Designing a minibinder against a Bet v I/major latex protein

The target is a Bet v I/major latex protein from Dillenia turbinata. The binding effects described here, like the structures behind them, are inferred by computation and have not been observed in an experiment.

Target sequence: MGLSGVVETQTEIKSDGDLFHEIFGGKLHQMRHAASEHVQNIELHEGDWGTPGSIILWHYNLGGKYLTAKEVIEFVDEPNKHIGFKVFEGDIMNYYKSFKIDVKVVPQGETNIIKWKIEYEKLNEDVQDPNHYLDFAIVVTKAIESHHLTNA

Starting design, an 85-residue minibinder: GAEEILEELRERLSRGEEIPSEEIREIIDRAREALERLLEEDPEEAERIFYKSVQELVPYLSDETFNYLFRELLEAIQEYEEANQ

Modelled complex:
Amino acid sequence: MGLSGVVETQTEIKSDGDLFHEIFGGKLHQMRHAASEHVQNIELHEGDWGTPGSIILWHYNLGGKYLTAKEVIEFVDEPNKHIGFKVFEGDIMNYYKSFKIDVKVVPQGETNIIKWKIEYEKLNEDVQDPNHYLDFAIVVTKAIESHHLTNA
Amino acid sequence: GAEEILEELRERLSRGEEIPSEEIREIIDRAREALERLLEEDPEEAERIFYKSVQELVPYLSDETFNYLFRELLEAIQEYEEANQ
């Protein structure tokens, strides 16, 4: 019932976990190649790729709609392969007062677990929990996995 | 039209034709002009063609040339939207 909350999900990938982390860290521009059906482009609006404080502009397709989002890189925790972003402009902000998303790569033997978390505050009670954004994150994760496994 | 211009470019690149970057930019410029005309008639179709074409051309363009394509076509759409708000 409250406006603030946290949702999270995870999935397993069989591709290289360091390569997955690297995309979200310093090589976000590769997203248009790795997940081209879902992400049309990512632009560096301010700062440097993979640098806290830098601003990233996303062009993506969710549910058949072409959308944009600007986010700031809040932290990059290289030892733990954990990167956090805060969305502050774009279509997401039509529904949420705050929207933070982070991704973490956890090695699991010969595979990796990718953990996604969204911390949010809704603009009003009619806004749904952002599970569809977690679903999107999983779709992108699987596209990246497929790209890495197929591209060799 | 814009779709035909960009599809021909994709076909040439997909079969391995070596096209100088200056010529690719000229083709993109022609596609932008065609897209501007389509925007006046059917902006939803223009947007569809933009996103479809950038997705399809990704494997064949250098990053520099892709950025030119993306920026030029997106600007056409943004300029149309600003003029018609």

The design meets the target with its third and fourth helices. On helix 3, binder Tyr51 rests against target Gln40 and Tyr66, Gln55 against target Ser36, and Val58 against the target's helical Arg32 and His33. On helix 4, binder Phe66 lies against target Arg32 and Asn41, while Phe70 covers the target's strand residues Asn41, Glu43 and His59. Two salt bridges join binder Asp63 to target Arg32 and binder Arg71 to target Glu43.

Each step mutates the parent sequence, meaning the best design so far, and is compared with it. Mutations always refer to the binder.

Step 1. What does Val54→Tyr do in helix 3? Prediction: The mutation is strongly deleterious. Binder Val54 only grazes target Gln40, and with tyrosine there the complex can no longer be modelled reliably. A large, rigid ring may not fit the space beside the target strand. The starting design remains the parent sequence.

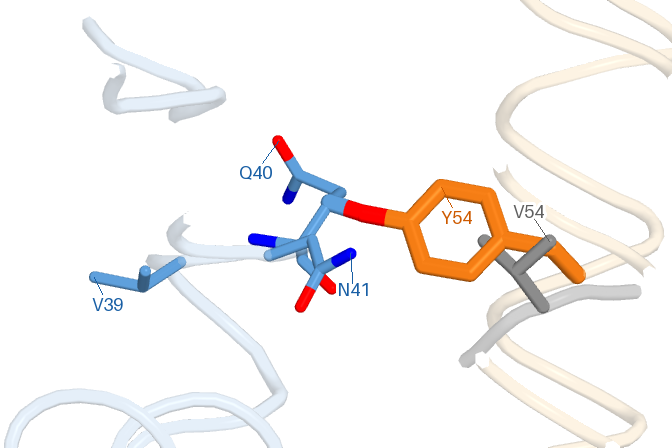
Val54→Tyr near target Val39, Gln40 and Asn41, with the old side chain in gray, the new one in orange and target residues in blue. These views use one predicted model apiece and draw its polar contacts as dashes; the text follows the consensus of the predictions, so the two can differ.

Step 2. How does Phe70→Tyr/Arg71→Lys in helix 4 affect binding? Prediction: The pair is expected to reduce affinity sharply, and is discarded. In the parent sequence, Phe70 covers target Asn41, Glu43 and His59 while Arg71 pairs with target Glu43; the variant has no dependable placement. Both changes look conservative, but tyrosine adds a hydroxyl that needs room and a partner, and lysine lacks arginine's broad hydrogen-bonding group. Either could be responsible.

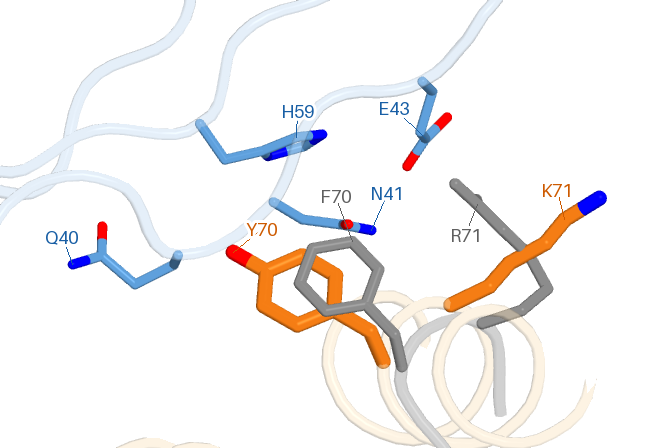
Phe70→Tyr/Arg71→Lys beside target Gln40, Asn41, Glu43 and His59.

Step 3. What follows from Gln55→Asn/Asp63→Thr, one mutation in each interface helix? Prediction: Binding is greatly reduced, so neither is kept. Binder Gln55 touches target Ser36 and Asp63 neutralizes target Arg32, whereas the variant's position on the target is uncertain. Asparagine has a shorter reach and threonine cannot form a salt bridge, but their effects cannot be separated here.

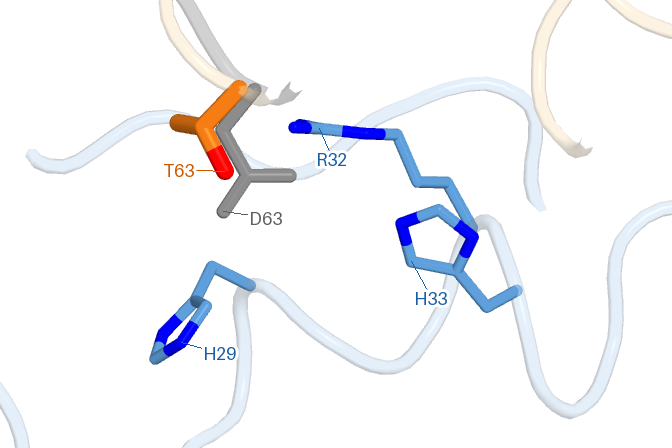
Asp63→Thr laid onto the earlier design's pose, near target His29, Arg32 and His33.

Step 4. What is the effect of Thr65→Asp in helix 4? Prediction: The mutation is neutral. Neither side chain makes a lasting contact with the target, so the added charge presumably has nothing to act on. The parent sequence keeps Thr65.

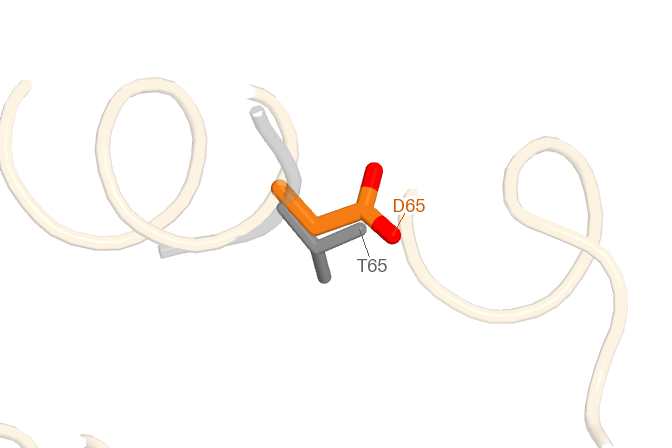
Thr65→Asp, with no target residue close enough to be drawn.

Step 5. How does the design fare with Phe70→Asn? Prediction: It comes out behind, and phenylalanine stays. The binder's ring spans target Asn41, Glu43 and His59, and no reliable complex emerges without it. Although these neighbours are polar, a small amide is probably a poor substitute for a broad face lying over them.

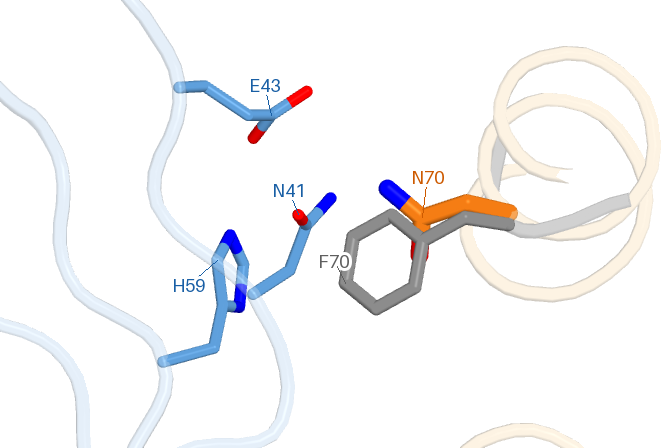
Phe70→Asn laid onto the earlier design's pose, with target Asn41, Glu43 and His59.

Step 6. And with Phe70→Ile? Prediction: This variant is expected to bind far more weakly and is also dropped. Isoleucine is hydrophobic, yet its arrangement against the same three target residues cannot be established. Together with step 5, this suggests that the site needs phenylalanine's flat shape as well as its nonpolar character. The contacts do not explain why isoleucine fares worse than asparagine.

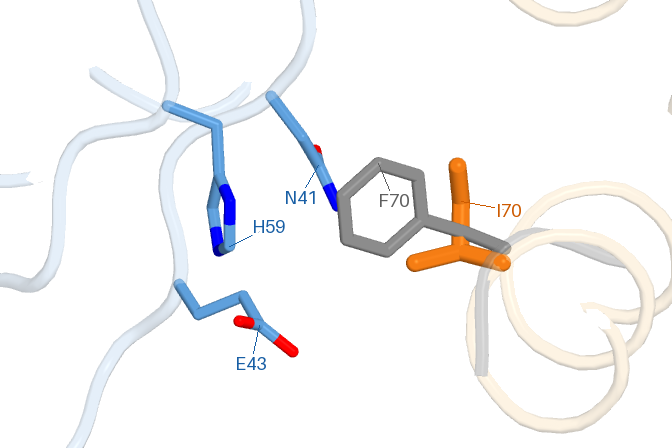
Phe70→Ile laid onto the earlier design's pose, with target Asn41, Glu43 and His59.

Step 7. What happens with Tyr51→Val/Phe66→Tyr? Prediction: Binding is improved. Binder Val51 keeps the contact with target Gln40 but trades target Tyr66 for Asn61. The binder's new Tyr66 stays against target Arg32, gives up Asn41 and hydrogen-bonds to the backbone of target Gln40. Meanwhile, binder Glu47 and Phe50 close onto target Tyr66, with Glu47 also hydrogen-bonding to its backbone. The smaller valine may let helix 3 settle closer while the new hydroxyl anchors helix 4, though neither mutation is tested alone. Both enter the parent sequence.

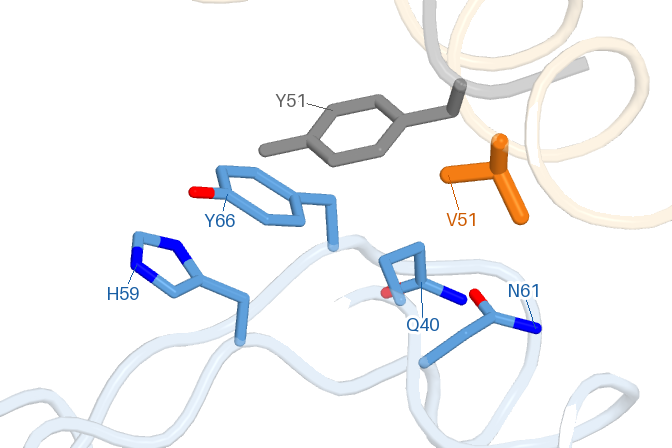
Tyr51→Val beside target Gln40, His59, Asn61 and Tyr66.

Step 8. What does Val51→Met/Tyr66→Arg do at the same positions? Prediction: The combination is highly deleterious and is not kept. Binder Val51 touches target Gln40 and Asn61, and binder Tyr66 engages target Arg32 and the Gln40 backbone; the variant yields no trustworthy complex. Methionine may fit poorly, or the new arginine may be repelled by target Arg32, or both.

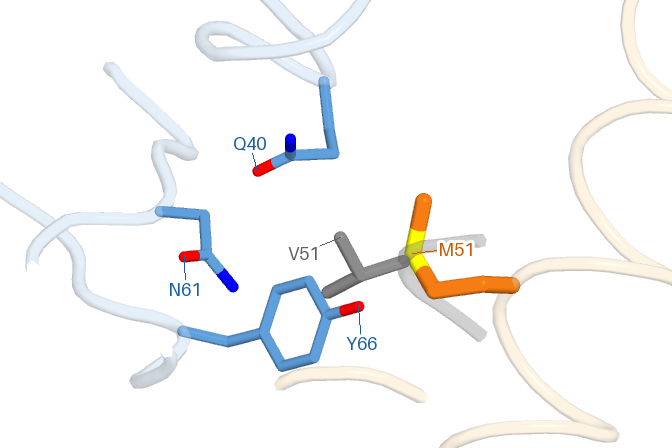
Val51→Met beside target Gln40, Asn61 and Tyr66.

Step 9. How does Gln55→Ile in helix 3 compare? Prediction: It comes out far behind, and Gln55 stays. The binder's glutamine now touches both Ser36 and Glu37 in a target loop, whereas isoleucine reaches only Glu37. Binder Val51 also loses target Asn61. In this setting, the shorter, branched side chain seems to leave helix 3 less well seated.

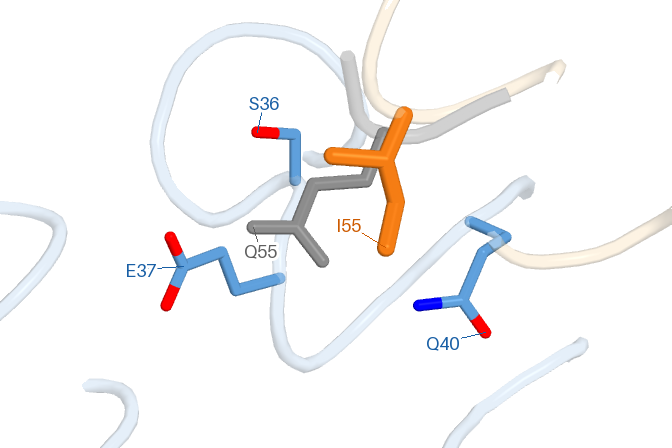
Gln55→Ile near target Ser36, Glu37 and Gln40.

Step 10. What is the result of Val54→Leu? Prediction: The mutation is expected to enhance affinity. Binder residue 54 lies against target Gln40 both before and after, and binder Phe70 loses a contact with that glutamine, so the contacts alone do not explain the gain. Leucine favors helices more than valine and may fill the space better, without the rigid bulk of the tyrosine in step 1. Leu54 is carried forward.

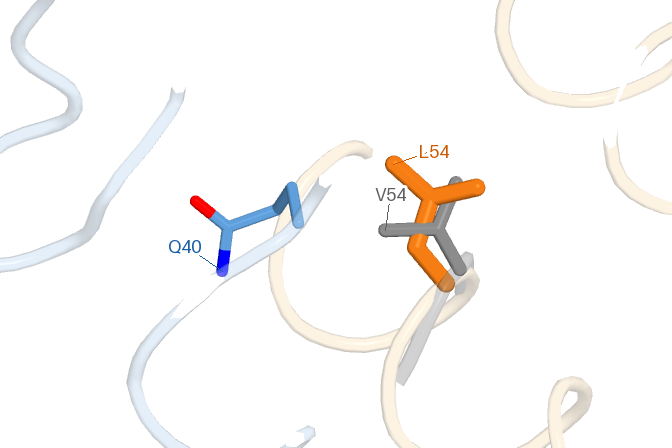
Val54→Leu beside target Gln40.

Step 11. What comes of Phe50→Ser/Asn67→Ser, in helices 3 and 4? Prediction: The variant binds much more weakly in the model and is set aside. Binder Phe50 rests on target Tyr66, which serine fails to hold. Binder Asn67 hydrogen-bonds to target Arg32, which serine merely brushes. Both replacements appear too short, and either loss could matter.

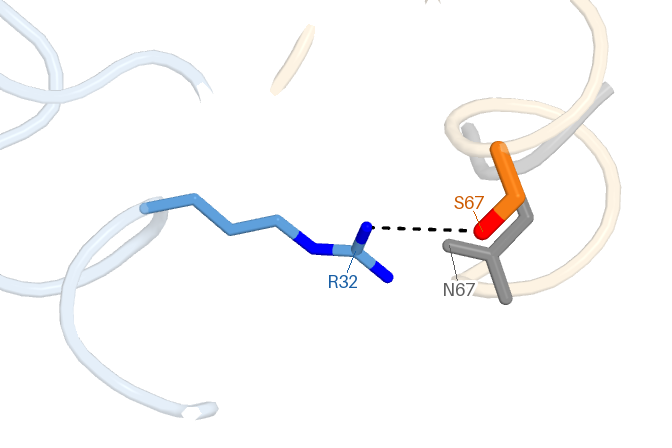
Asn67→Ser beside target Arg32.

Step 12. What does Gln55→Ile/Glu82→Arg do? Prediction: Binding is again greatly reduced, and the parent sequence stands. Binder Ile55 keeps target Glu37 but loses Ser36, while residue 82, in helix 4, stays clear of the target in either form. Also lost are the hydrogen bond from binder Glu47 to the target Tyr66 backbone and the contacts of binder Val51 with target Gln40 and binder Val58 with target Arg32. Step 9 makes isoleucine the likelier cause.

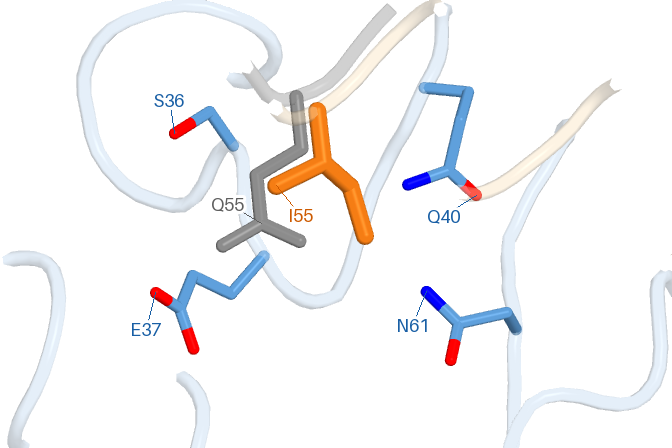
Gln55→Ile near target Ser36, Glu37, Gln40 and Asn61.

Step 13. How does Asn67→Asp affect the design? Prediction: Binding is essentially unchanged, so Asn67 stays. The binder's hydrogen bond to target Arg32 becomes a salt bridge. That arginine already pairs with binder Asp63, and a second acid may gain no more than it costs to strip of water.

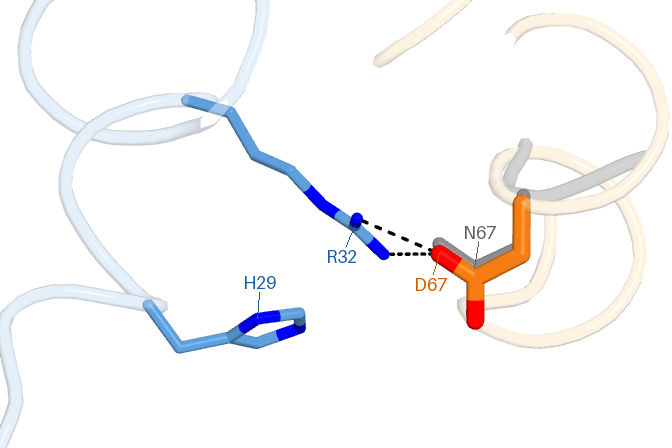
Asn67→Asp near target His29 and Arg32.

Step 14. What follows from Phe50→Met/Val58→Phe in helix 3? Prediction: The pair is expected to reduce affinity severely and is discarded. Binder Met50 still touches target Tyr66, Phe58 adds target Ser36 to Arg32 and His33, and binder Gln55 gains a hydrogen bond to the target Glu37 backbone. However, binder Glu47 loses its hold on target Tyr66, and binder Val51 leaves target Gln40. One or both mutations may shift the helix, gaining contacts at one end at the other's expense.

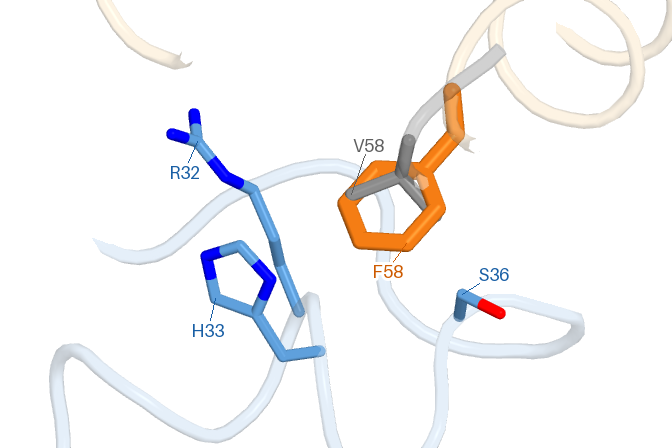
Val58→Phe beside target Arg32, His33 and Ser36.

Step 15. What is the effect of Phe50→Val/Asp63→Ser? Prediction: It is strongly deleterious, and neither mutation is kept. Binder Val50 does not maintain the contact with target Tyr66, and binder Glu47 lets go of that residue too. Binder Asp63 offers a salt bridge to target Arg32 and a hydrogen bond to His33, whereas serine offers only a hydrogen bond to Arg32. Both sides of the interface lose contacts, so the blame cannot be assigned.

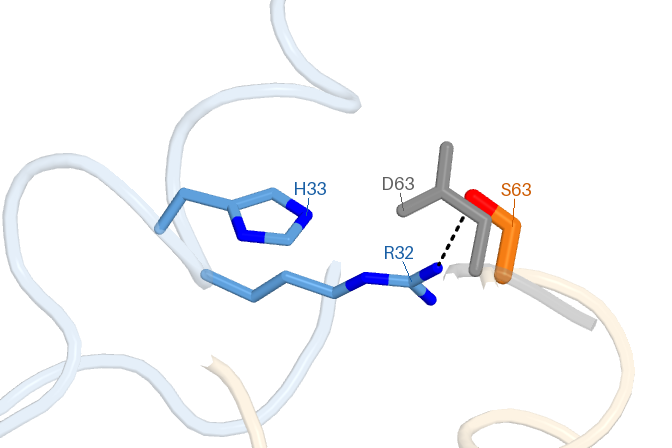
Asp63→Ser beside target Arg32 and His33.

Step 16. How does Gln55→Ile/Pro59→Asn in helix 3 fare? Prediction: The variant comes out ahead. Binder Ile55 again touches only target Glu37, but Asn59 hydrogen-bonds to target His33, where proline made no lasting contact. Binder Val51 moves from target Gln40 to target Tyr66. Since isoleucine does badly in steps 9 and 12, Asn59 probably makes the difference, through its hydrogen bond or by relieving proline's constraint on the helix. It is not tested with Gln55, however, so the two may cooperate. Both are carried forward.

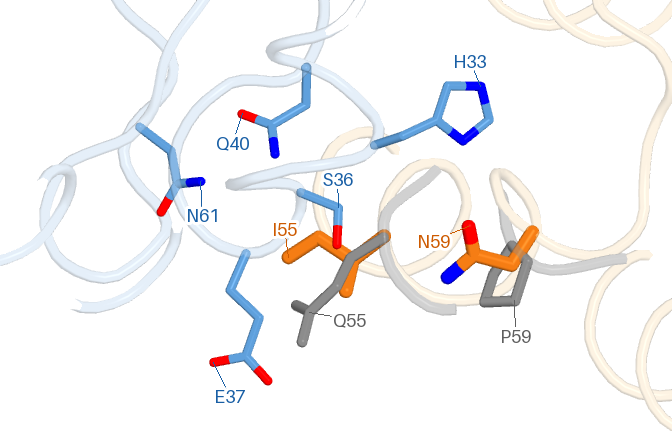
Gln55→Ile/Pro59→Asn near target His33, Ser36, Glu37, Gln40 and Asn61.

Step 17. What happens with Leu54→His/Val58→Tyr? Prediction: Binding is much reduced, and the parent sequence is retained. Binder Leu54 sits against target Gln40 and Val58 against target Arg32 and His33, but the variant cannot be placed with any certainty. Crowding by the rings would agree with steps 1 and 14, although this pair does not show which position is responsible.

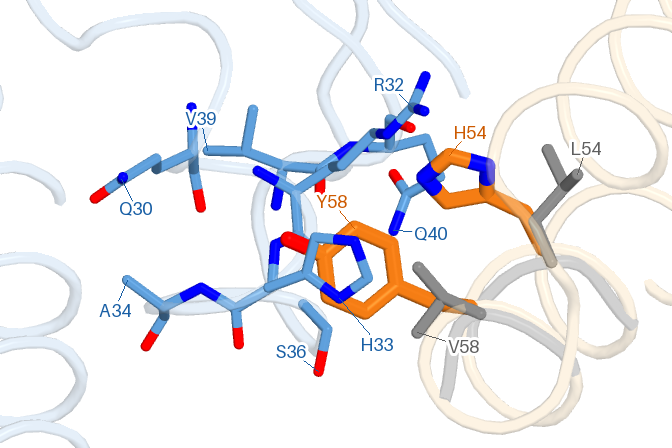
Leu54→His/Val58→Tyr laid onto the earlier design's pose, with target residues including Arg32, His33, Ser36 and Gln40.

The best design overall comes from step 16 and carries Tyr51→Val/Val54→Leu/Gln55→Ile/Pro59→Asn/Phe66→Tyr. It is predicted to bind far more tightly than the starting design, with a confidently modelled interface.

Final design: GAEEILEELRERLSRGEEIPSEEIREIIDRAREALERLLEEDPEEAERIFVKSLIELVNYLSDETYNYLFRELLEAIQEYEEANQ

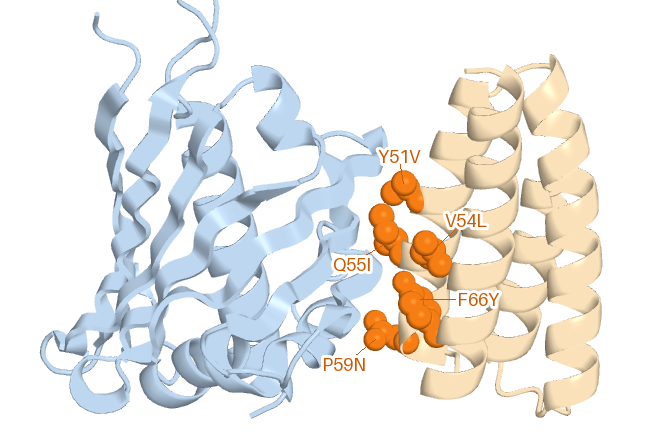
The whole final complex, with the target in pale blue, the binder in pale orange and the side chains that differ from the start as orange spheres.

Around target Arg32 and His33, the predictions favor an acid at binder position 63, a compact valine at 58 and asparagine at 59, with asparagine or aspartate at 67. They favor tyrosine at binder position 66, lying against target Arg32 and hydrogen-bonding to the Gln40 backbone. Along the target's strands, they favor Leu54 against Gln40, Phe70 over Asn41 and His59, and Arg71 paired with Glu43. Target Tyr66 gathers binder Glu47, Phe50, Val51 and Leu74, with the small Val51 also reaching target Asn61 and Gly64.

The predictions argue most directly against replacing binder Phe70, putting tyrosine at 54, or using Ile55 while Pro59 remains. Less certainly, since the evidence comes from paired mutations, they disfavor rings at 58, arginine at 66, and giving up Phe50 or the charge at 63. Extra negative charge at 65 or 67 brings no predicted gain.